Client: The target is a DUF6624 domain-containing protein from Nocardia beijingensis: MPLLRQSVAEGKADRVHLAYLDDRVRTREKRPQVYGTQSLGLGGQICLLPIETLGRVNDRRAELGLPPLKEEDIANAWTIDEILVLSITY

The starting nanobody, numbered sequentially along its chain: EVQLQASGGGLVQAGGSLRLSCAASRSILDLQYLGWYRQAPGKQRELVASINFYDIKFYPDSVKGRFAISRDNAENTVYLQMNSLKPEDTAVYYCNTWDFFRRQFWGQGTQVTVSS

Predicted structure:
């Protein structure tokens, strides 16, 4: 992460790609994502993975020029408890 | 873009087994969901197995205990092992995936026919 962040600061990498990488790392660690870029499918249902500070996610996306998430997508996001239970149960 | 190729279909007698393969054109580690669906004539496409990047698997009751999904990350391939096949399992089987950008991709179907 530090080398990628330095590269973004020097204009060598897209800030959007850094945001996707950050969210992917967080989701692998079963931590809430910052920008809502990652989703998870289960049983044919595809919903966003848990998002940190849900009420501010679209503000954080706007800073990067990402389109806002739809309110229904935010409302239907998997909860961290659901992810933890599914990981233990299955 | 992800291209999916389903294969391994064919004719099998009831009680038999068949293994389907879904080969992806890029690493399946870049995909958060892979699913097998089937569609019989005149019916809606229905899910029969899925696996996600947490390795959590799902099966509907109609196939639970008979079908098993697995993946081989090195071969970029997802498998569906179908055992104890019944005539009602006759359908075209499709594989499907979602990437981390919420884009959905479907493979071409492979025909499975189970005779009595």
């Amino acid at each position: 992460m530090p080398l990628l962040r330095q590269s973004v600061a020097e204009g060598k990498a897209d800030r959007v790609h850094l945001a996707y990488l950050d969210d992917r790392v967080r989701t692998r660690e079963k931590r809430p994502q910052v920008y809502g870029t990652q989703s998870l499918g289960l049983g044919g249902q595809i919903c966003l993975l848990p998002i940190e500070t849900l009420g501010r996610v679209n503000d954080r996306r706007a800073e990067l020029g990402l389109p806002p998430l739809k309110e229904e997508d935010i409302a239907n996001a998997w909860t961290i408890d659901e992810i933890l239970v599914l990981s233990i149960t299955y | 873009e992800v291209q999916l190729q389903a294969s391994g279909g064919g004719l099998v007698q009831a009680g038999g087994s068949l293994r389907l393969s879904c080969a992806a054109s890029r690493s399946i580690l870049d995909l958060q969901y892979l699913g097998w669906y089937r569609q019989a004539p005149g019916k809606q496409r229905e899910l029969v197995a899925s696996i996600n990047f947490y390795d959590i698997k799902f099966y509907p009751d109609s196939v639970k205990g008979r079908f098993a999904i697995s993946r081989d990350n090195a071969e970029n391939t997802v498998y569906l092992q179908m055992n104890s096949l019944k005539p009602e399992d006759t359908a075209v089987y499709y594989c499907n995936t979602w990437d981390f950008f919420r884009r959905q991709f479907w493979g071409q179907g492979t025909q499975v026919t189970v005779s009595s």

Consultant: All structures and binding effects here come from computational prediction, not laboratory measurement.

Client: Is a mutant with Asp30→Gly, Gln32→Ser and Tyr54→Asn going to bind worse?

Consultant: Yes, predicted worse, with no reliable pose. In the starting design, our reference, Asp30 grazes target Arg24 and Gln32 hydrogen-bonds to target Ser39 and Gly41. Tyr54, in CDR2, bonds to the target's Thr27 backbone and lies against its Lys30, Leu40 and Ile83. All three side chains shrink, so the blame can't be assigned.

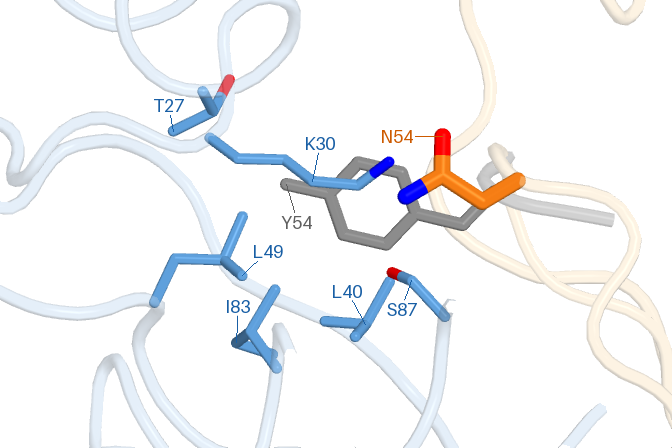
Tyr54→Asn overlaid on the reference pose near Thr27, Lys30, Leu40 and Ile83, with the old side chain gray, the new orange and target residues blue. The close-ups each come from a single predicted structure, whose polar contacts are dashed; the text counts only contacts that most of the models share.

Client: Predict the consequence of Tyr54→Ala alone.

Consultant: Probably weaker engagement, and the pose is uncertain. A methyl group can neither cover target Leu40 and Ile83 nor hydrogen-bond to target Thr27.

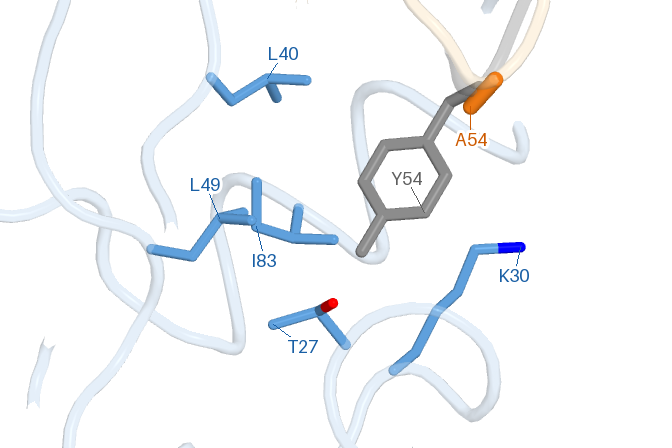
Tyr54→Ala overlaid on the reference pose near target Thr27, Leu40 and Ile83.

Client: Say we engineer in Tyr54→Phe. Gain, loss or no real change?

Consultant: A predicted loss, without a dependable pose. Only the hydroxyl is removed, which suggests that the bond to target Thr27 matters as well as the ring.

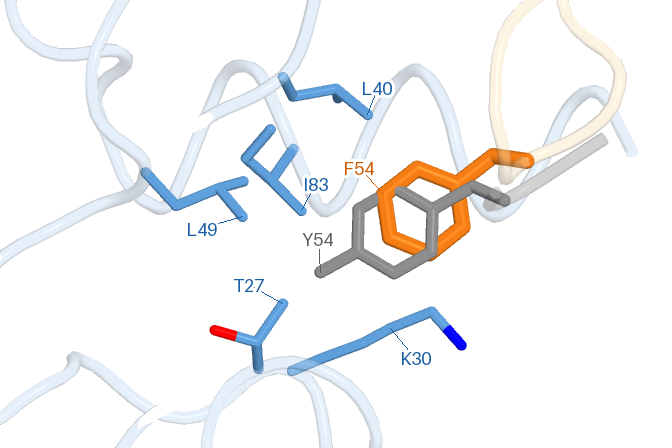
Tyr54→Phe near target Thr27, Lys30 and Leu40.

Client: Will Asn52→Val, Tyr54→Ile and Phe101→Leu together bind worse?

Consultant: Yes, predicted worse, and the mutant can't be placed confidently. Valine lacks the amide Asn52 offers the target's Gly41 backbone, and Phe101's ring no longer exists to meet target Tyr20. Losing Tyr54 could be enough by itself, though.

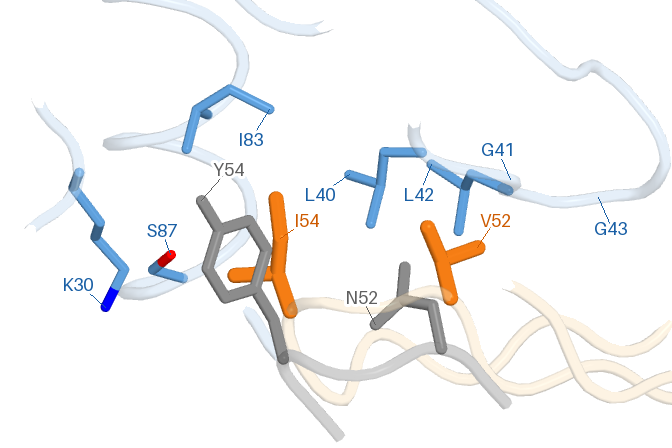
Tyr54→Ile and Asn52→Val overlaid on the reference pose near target Leu40, Gly41 and Ile83.

Client: What do you predict for Tyr54→Arg, Ile56→Asn and Phe101→Val?

Consultant: Probably weaker engagement, with no trustworthy pose. Besides removing both rings, this puts a polar amide where Ile56 meets target Leu42, Leu86 and Tyr90, plausibly a poor match for that greasy patch.

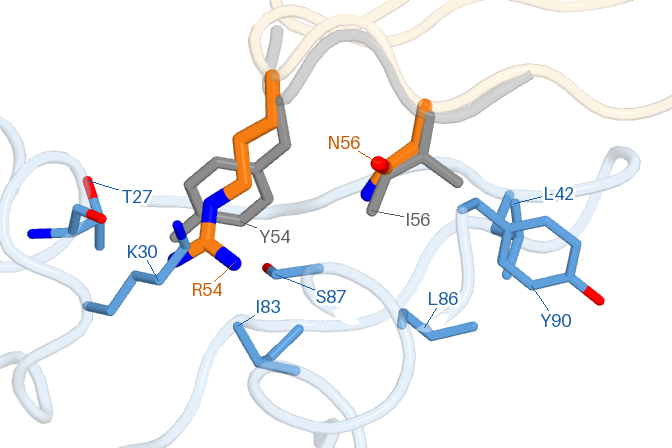
Tyr54→Arg and Ile56→Asn overlaid on the reference pose near target Thr27, Leu42, Leu86 and Tyr90.

Client: Suppose we make Lys57→Leu in CDR2. Gain or loss?

Consultant: A predicted gain, making this the reference. Lys57 only brushes target Tyr90 and leucine has no stable contact here, so local contacts don't explain it. Elsewhere, Phe100 in CDR3 gains backbone hydrogen bonds with target Ser39, while Gln32 loses its bond to that residue.

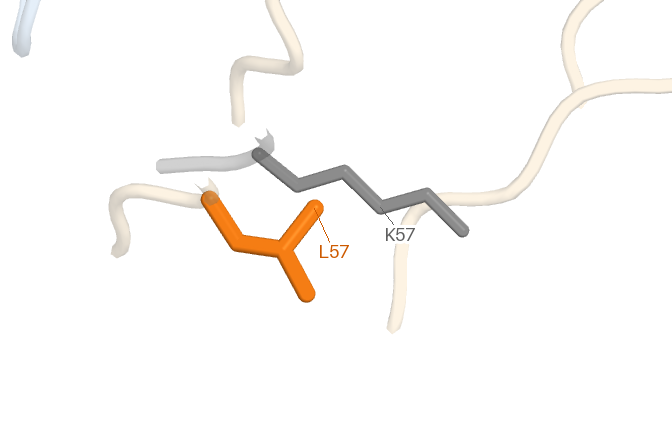
Lys57→Leu, with no target residue near enough to draw.

Client: Is the Asp30→Gln, Ser50→Tyr, Phe53→Ile mutant going to bind worse?

Consultant: Yes, predicted far worse, with no reliable pose. Ser50 sits just off target Gly43, where tyrosine may not fit. But the mutant also gives up Asp30's charge near target Arg24 and Phe53's ring against target Arg28.

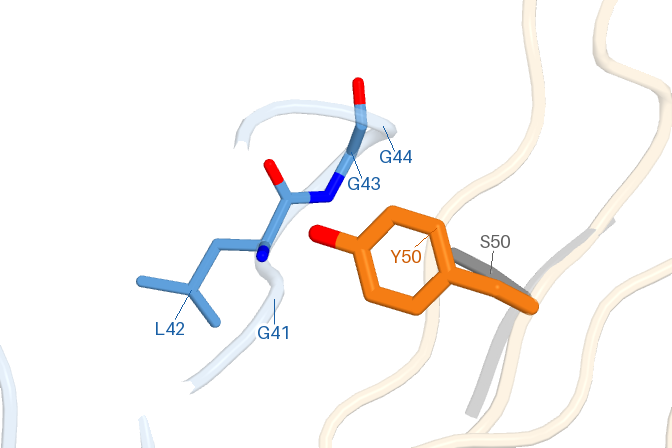
Ser50→Tyr overlaid on the reference pose near target Gly41 through Gly44.

Client: Predict the effect of Phe58→Leu, Trp98→Phe and Arg102→Ser.

Consultant: Probably much weaker engagement, and the pose is in doubt. Phe58 rests on target Gly43, Trp98 covers target Ile46, and Arg102 contacts target Ser39 and forms a salt bridge with target Asp73. Shrinking all three may strip away too much contact.

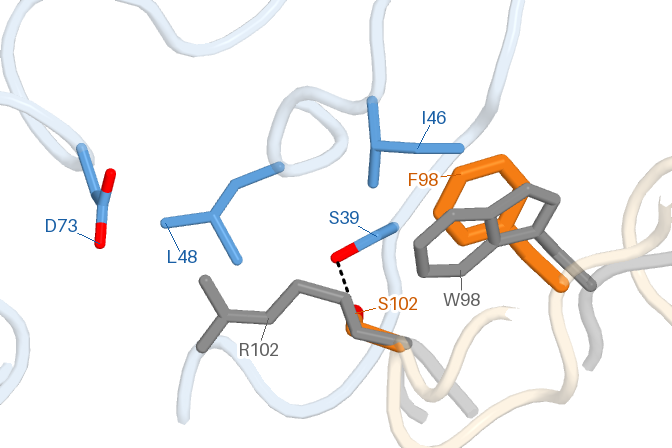
Arg102→Ser and Trp98→Phe near target Ser39, Ile46 and Asp73.

Client: Say we introduce Gln32→Asn, Tyr54→Leu and Phe58→Tyr. Gain or loss?

Consultant: A predicted loss. Asn32 bonds to the target's Ser39 and Gly41 backbone, and Tyr58 still rests on target Gly43. Leu54, however, reaches only target Leu40, dropping the Thr27 bond and the other contacts. That is the likeliest cause, though binder Tyr33 and Phe100 also lose packing.

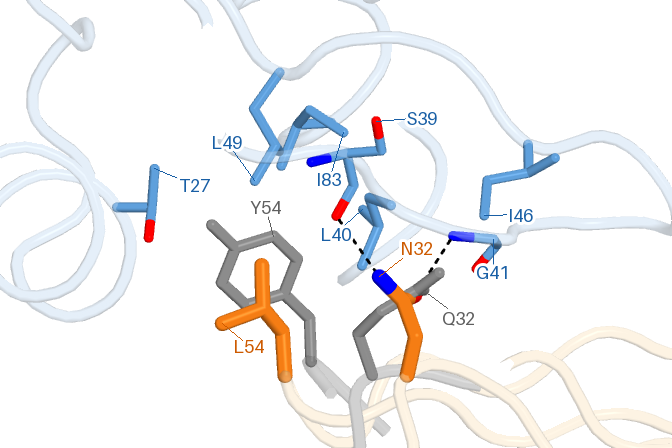
Tyr54→Leu and Gln32→Asn near target Thr27, Ser39, Leu40 and Gly41.

Client: Will Tyr33→Glu, in CDR1, bind worse?

Consultant: Yes, predicted far worse. Tyr33 lies across target Gly41, Gly44 and Ile46 and bonds to the Gly44 backbone. Glutamate keeps the Gly41 contact and bonds to the target's Gly43 backbone instead, apparently too little to replace the ring.

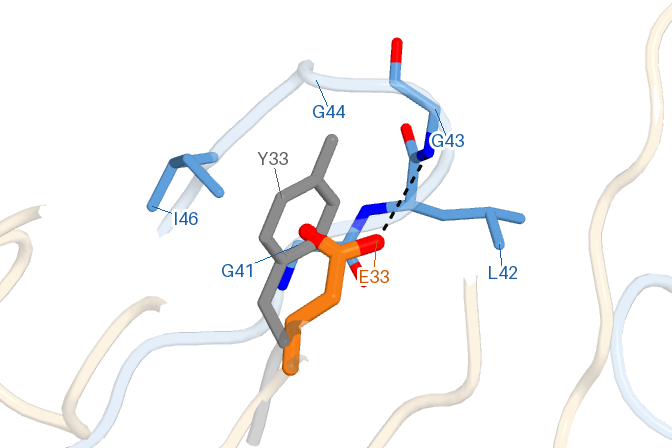
Tyr33→Glu near target Gly41, Gly43, Gly44 and Ile46.

Client: What do you expect from Tyr33→Glu with Ile56→Phe and Phe100→Asp?

Consultant: Probably stronger engagement, so this becomes the reference. Glu33 now bonds to the backbone of target Leu42, Gly43 and Gly44; a carboxylate suits a turn with exposed backbone NH groups. Phe56 trades target Leu42 for Leu40 and Tyr90, keeping Leu86 and Ser87. Asp100 gives up Phe100's contacts and just skims target Thr37. Since Glu33 alone is unfavorable, its value seems to depend on one or both companions.

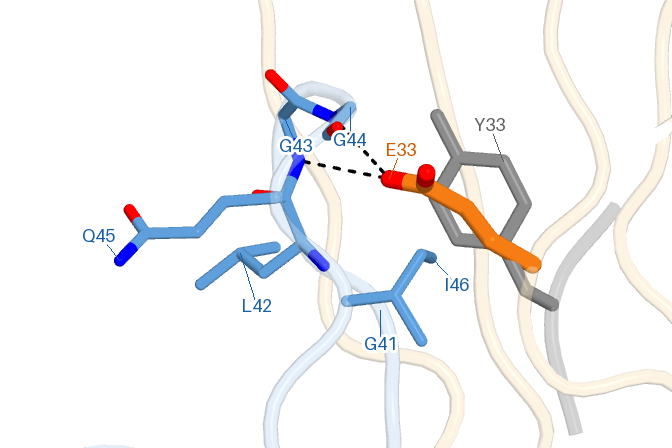
Tyr33→Glu near target Leu42, Gly43 and Gly44.

Client: Suppose we add Gln32→Asn, Arg102→Leu and Gln104→Glu. Gain or loss?

Consultant: A predicted gain, and all three carry forward. Asn32 bonds to the target's Ser39 and Gly41 backbone and touches its Leu40. Leu102 lies against target Ser39 and Ile46, giving up the Asp73 salt bridge, which thus looks dispensable. Position 104 has no lasting contact either way, while Asp100 picks up a salt bridge with target Arg28. No single change can take the credit.

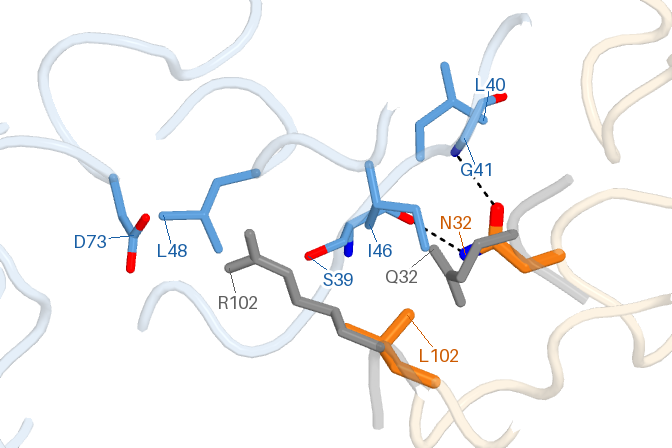
Gln32→Asn and Arg102→Leu near target Ser39, Gly41, Ile46 and Asp73.

Client: Is Asn32→Leu going to bind worse?

Consultant: No, predicted better, and it becomes the reference. Leucine gives up the amide's hydrogen bonds but lies against target Ser39 and pairs backbone to backbone with target Gly41. The contacts don't readily explain the gain, since Asp100's bridge to target Arg28 and Leu102's contact with target Ile46 also go. Perhaps leucine is simply easier to bury.

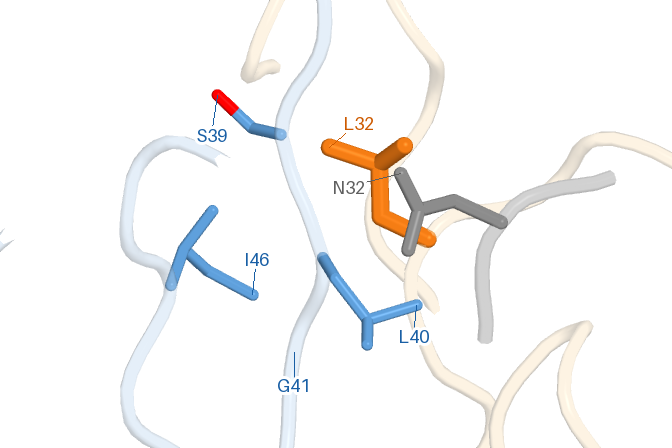
Asn32→Leu near target Ser39, Leu40 and Gly41.

Client: Predict the consequence of Glu33→Leu.

Consultant: Probably much weaker engagement. Leucine still touches target Gly41 but forfeits the hydrogen bonds to the Leu42–Gly44 backbone, suggesting that this turn needs a polar partner. Binder Phe56 also loses target Leu40, and Leu57 loses the contacts it has by now formed with target Tyr90.

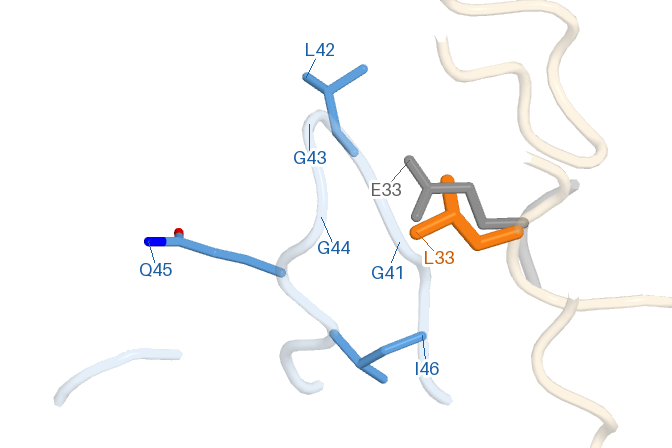
Glu33→Leu near target Gly41 through Gly44.

Client: Say we revert with Phe56→Ile. Gain or loss?

Consultant: A predicted loss. The ring spans target Leu40, Ile83, Leu86, Ser87 and Tyr90, whereas isoleucine reaches only Leu42, Leu86 and Ser87. Hydrogen bonds from binder Ser50 and Leu57 also vanish. The larger, flat side chain seems to fill this patch better.

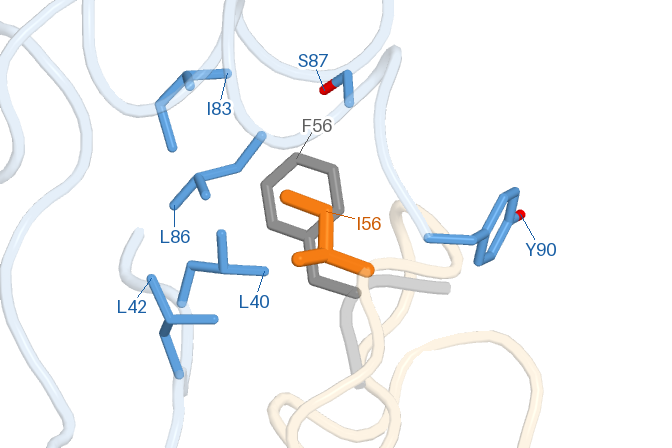
Phe56→Ile near target Leu40, Ile83, Leu86 and Tyr90.

Client: Will Ser50→Thr bind worse?

Consultant: No, about equally in the prediction, so Ser50 stays. Both hydroxyls can bond to the target's Gly43 backbone, and threonine's extra methyl adds a little packing there without evident benefit.

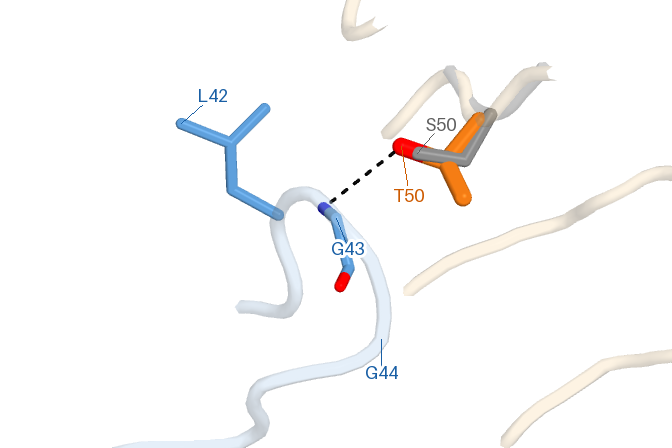
Ser50→Thr near target Leu42, Gly43 and Gly44.

Client: What do you predict for Asp55→Trp?

Consultant: Probably weaker engagement. Either residue only grazes target Tyr90, so contacts offer no explanation. Aspartate may help shape the CDR2 turn, but that is conjecture.

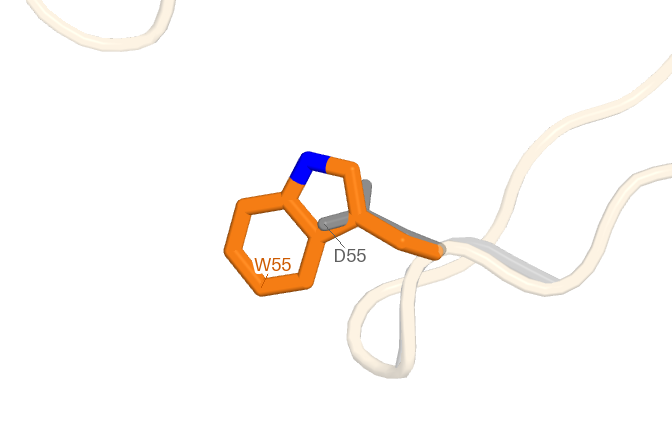
Asp55→Trp, with no target residue near enough to draw.

Client: Suppose we make Asp55→Tyr, Phe56→Ser and Leu57→Gln. Gain or loss?

Consultant: A large predicted loss. The pose shifts, and none of the new residues holds on to the target. Phe56's hydrophobic packing disappears, as do Leu57's packing and backbone bond with target Tyr90, which plausibly unseats CDR2.

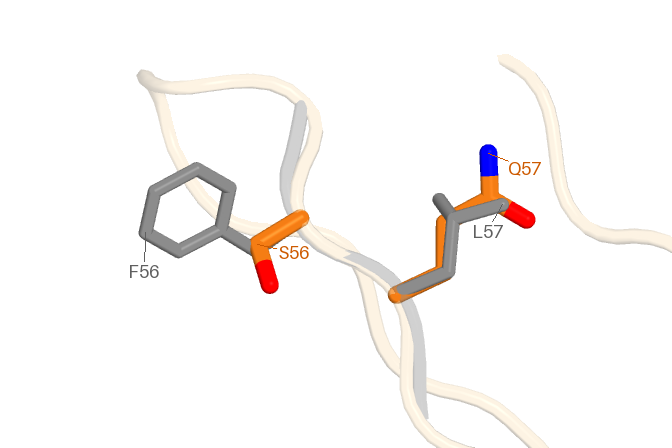
Phe56→Ser and Leu57→Gln, with the reference overlaid on the mutant's pose and no target residue near enough to draw.

Client: Is Tyr54→Val going to bind worse?

Consultant: Yes, predicted far worse, with no dependable pose. Valine has no hydroxyl for target Thr27 and is presumably too short to span target Lys30, Leu40, Leu49 and Ile83.

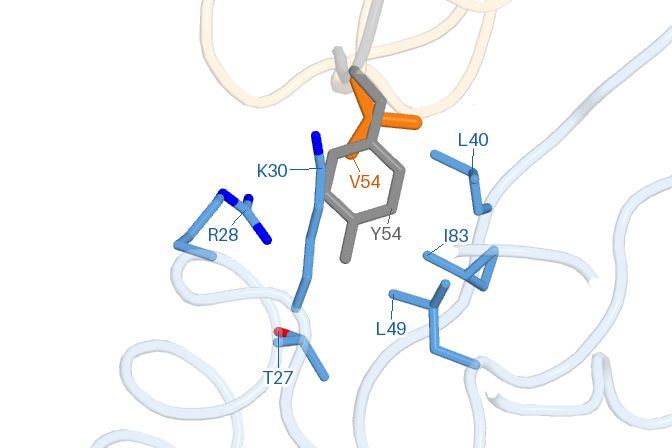
Tyr54→Val overlaid on the reference pose near target Thr27, Leu40, Leu49 and Ile83.

Client: Which design is best overall?

Consultant: The one carrying Gln32→Leu, Tyr33→Glu, Ile56→Phe, Lys57→Leu, Phe100→Asp, Arg102→Leu and Gln104→Glu. It is predicted to bind far better than the start, with a confidently modelled interface.

Its sequence is: EVQLQASGGGLVQAGGSLRLSCAASRSILDLLELGWYRQAPGKQRELVASINFYDFLFYPDSVKGRFAISRDNAENTVYLQMNSLKPEDTAVYYCNTWDDFLREFWGQGTQVTVSS

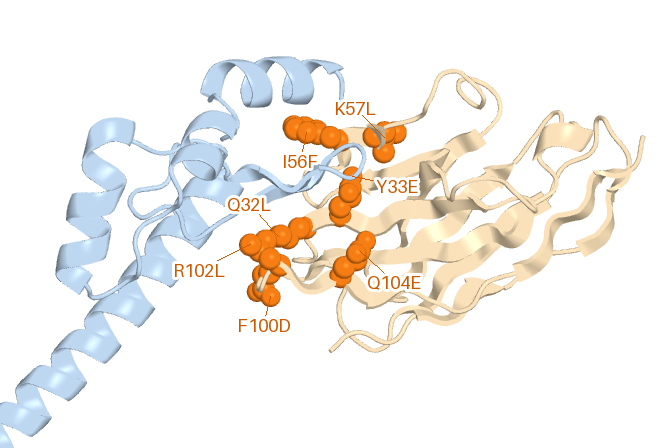
The final complex, with the target pale blue, the binder pale orange and side chains that differ from the start as orange spheres.

Client: So what does this target want from a binder?

Consultant: The predictions favor aromatic residues in CDR2: Tyr54, with its ring on target Leu40 and Ile83 and its hydroxyl available to Thr27, and Phe56 across the target's Leu40, Ile83, Leu86 and Tyr90. Binder Leu57 adds contact with target Tyr90.

Along the target's Gly41–Gly44 backbone, they favor hydrogen-bonding partners: Glu33, in the company of Phe56 and Asp100, along with Asn52 and serine or threonine at 50. Position 32 does better with leucine than asparagine. Binder Phe53, Phe58 and Trp98 supply packing, and Asp30 and Asp100 form salt bridges with the target's Arg24, with Asp30 also reaching Arg28, though none of these five is changed alone.

The predictions argue against replacing Tyr54, even with phenylalanine, shrinking Phe56, putting leucine at 33 or tryptophan at 55, and introducing Glu33 on its own.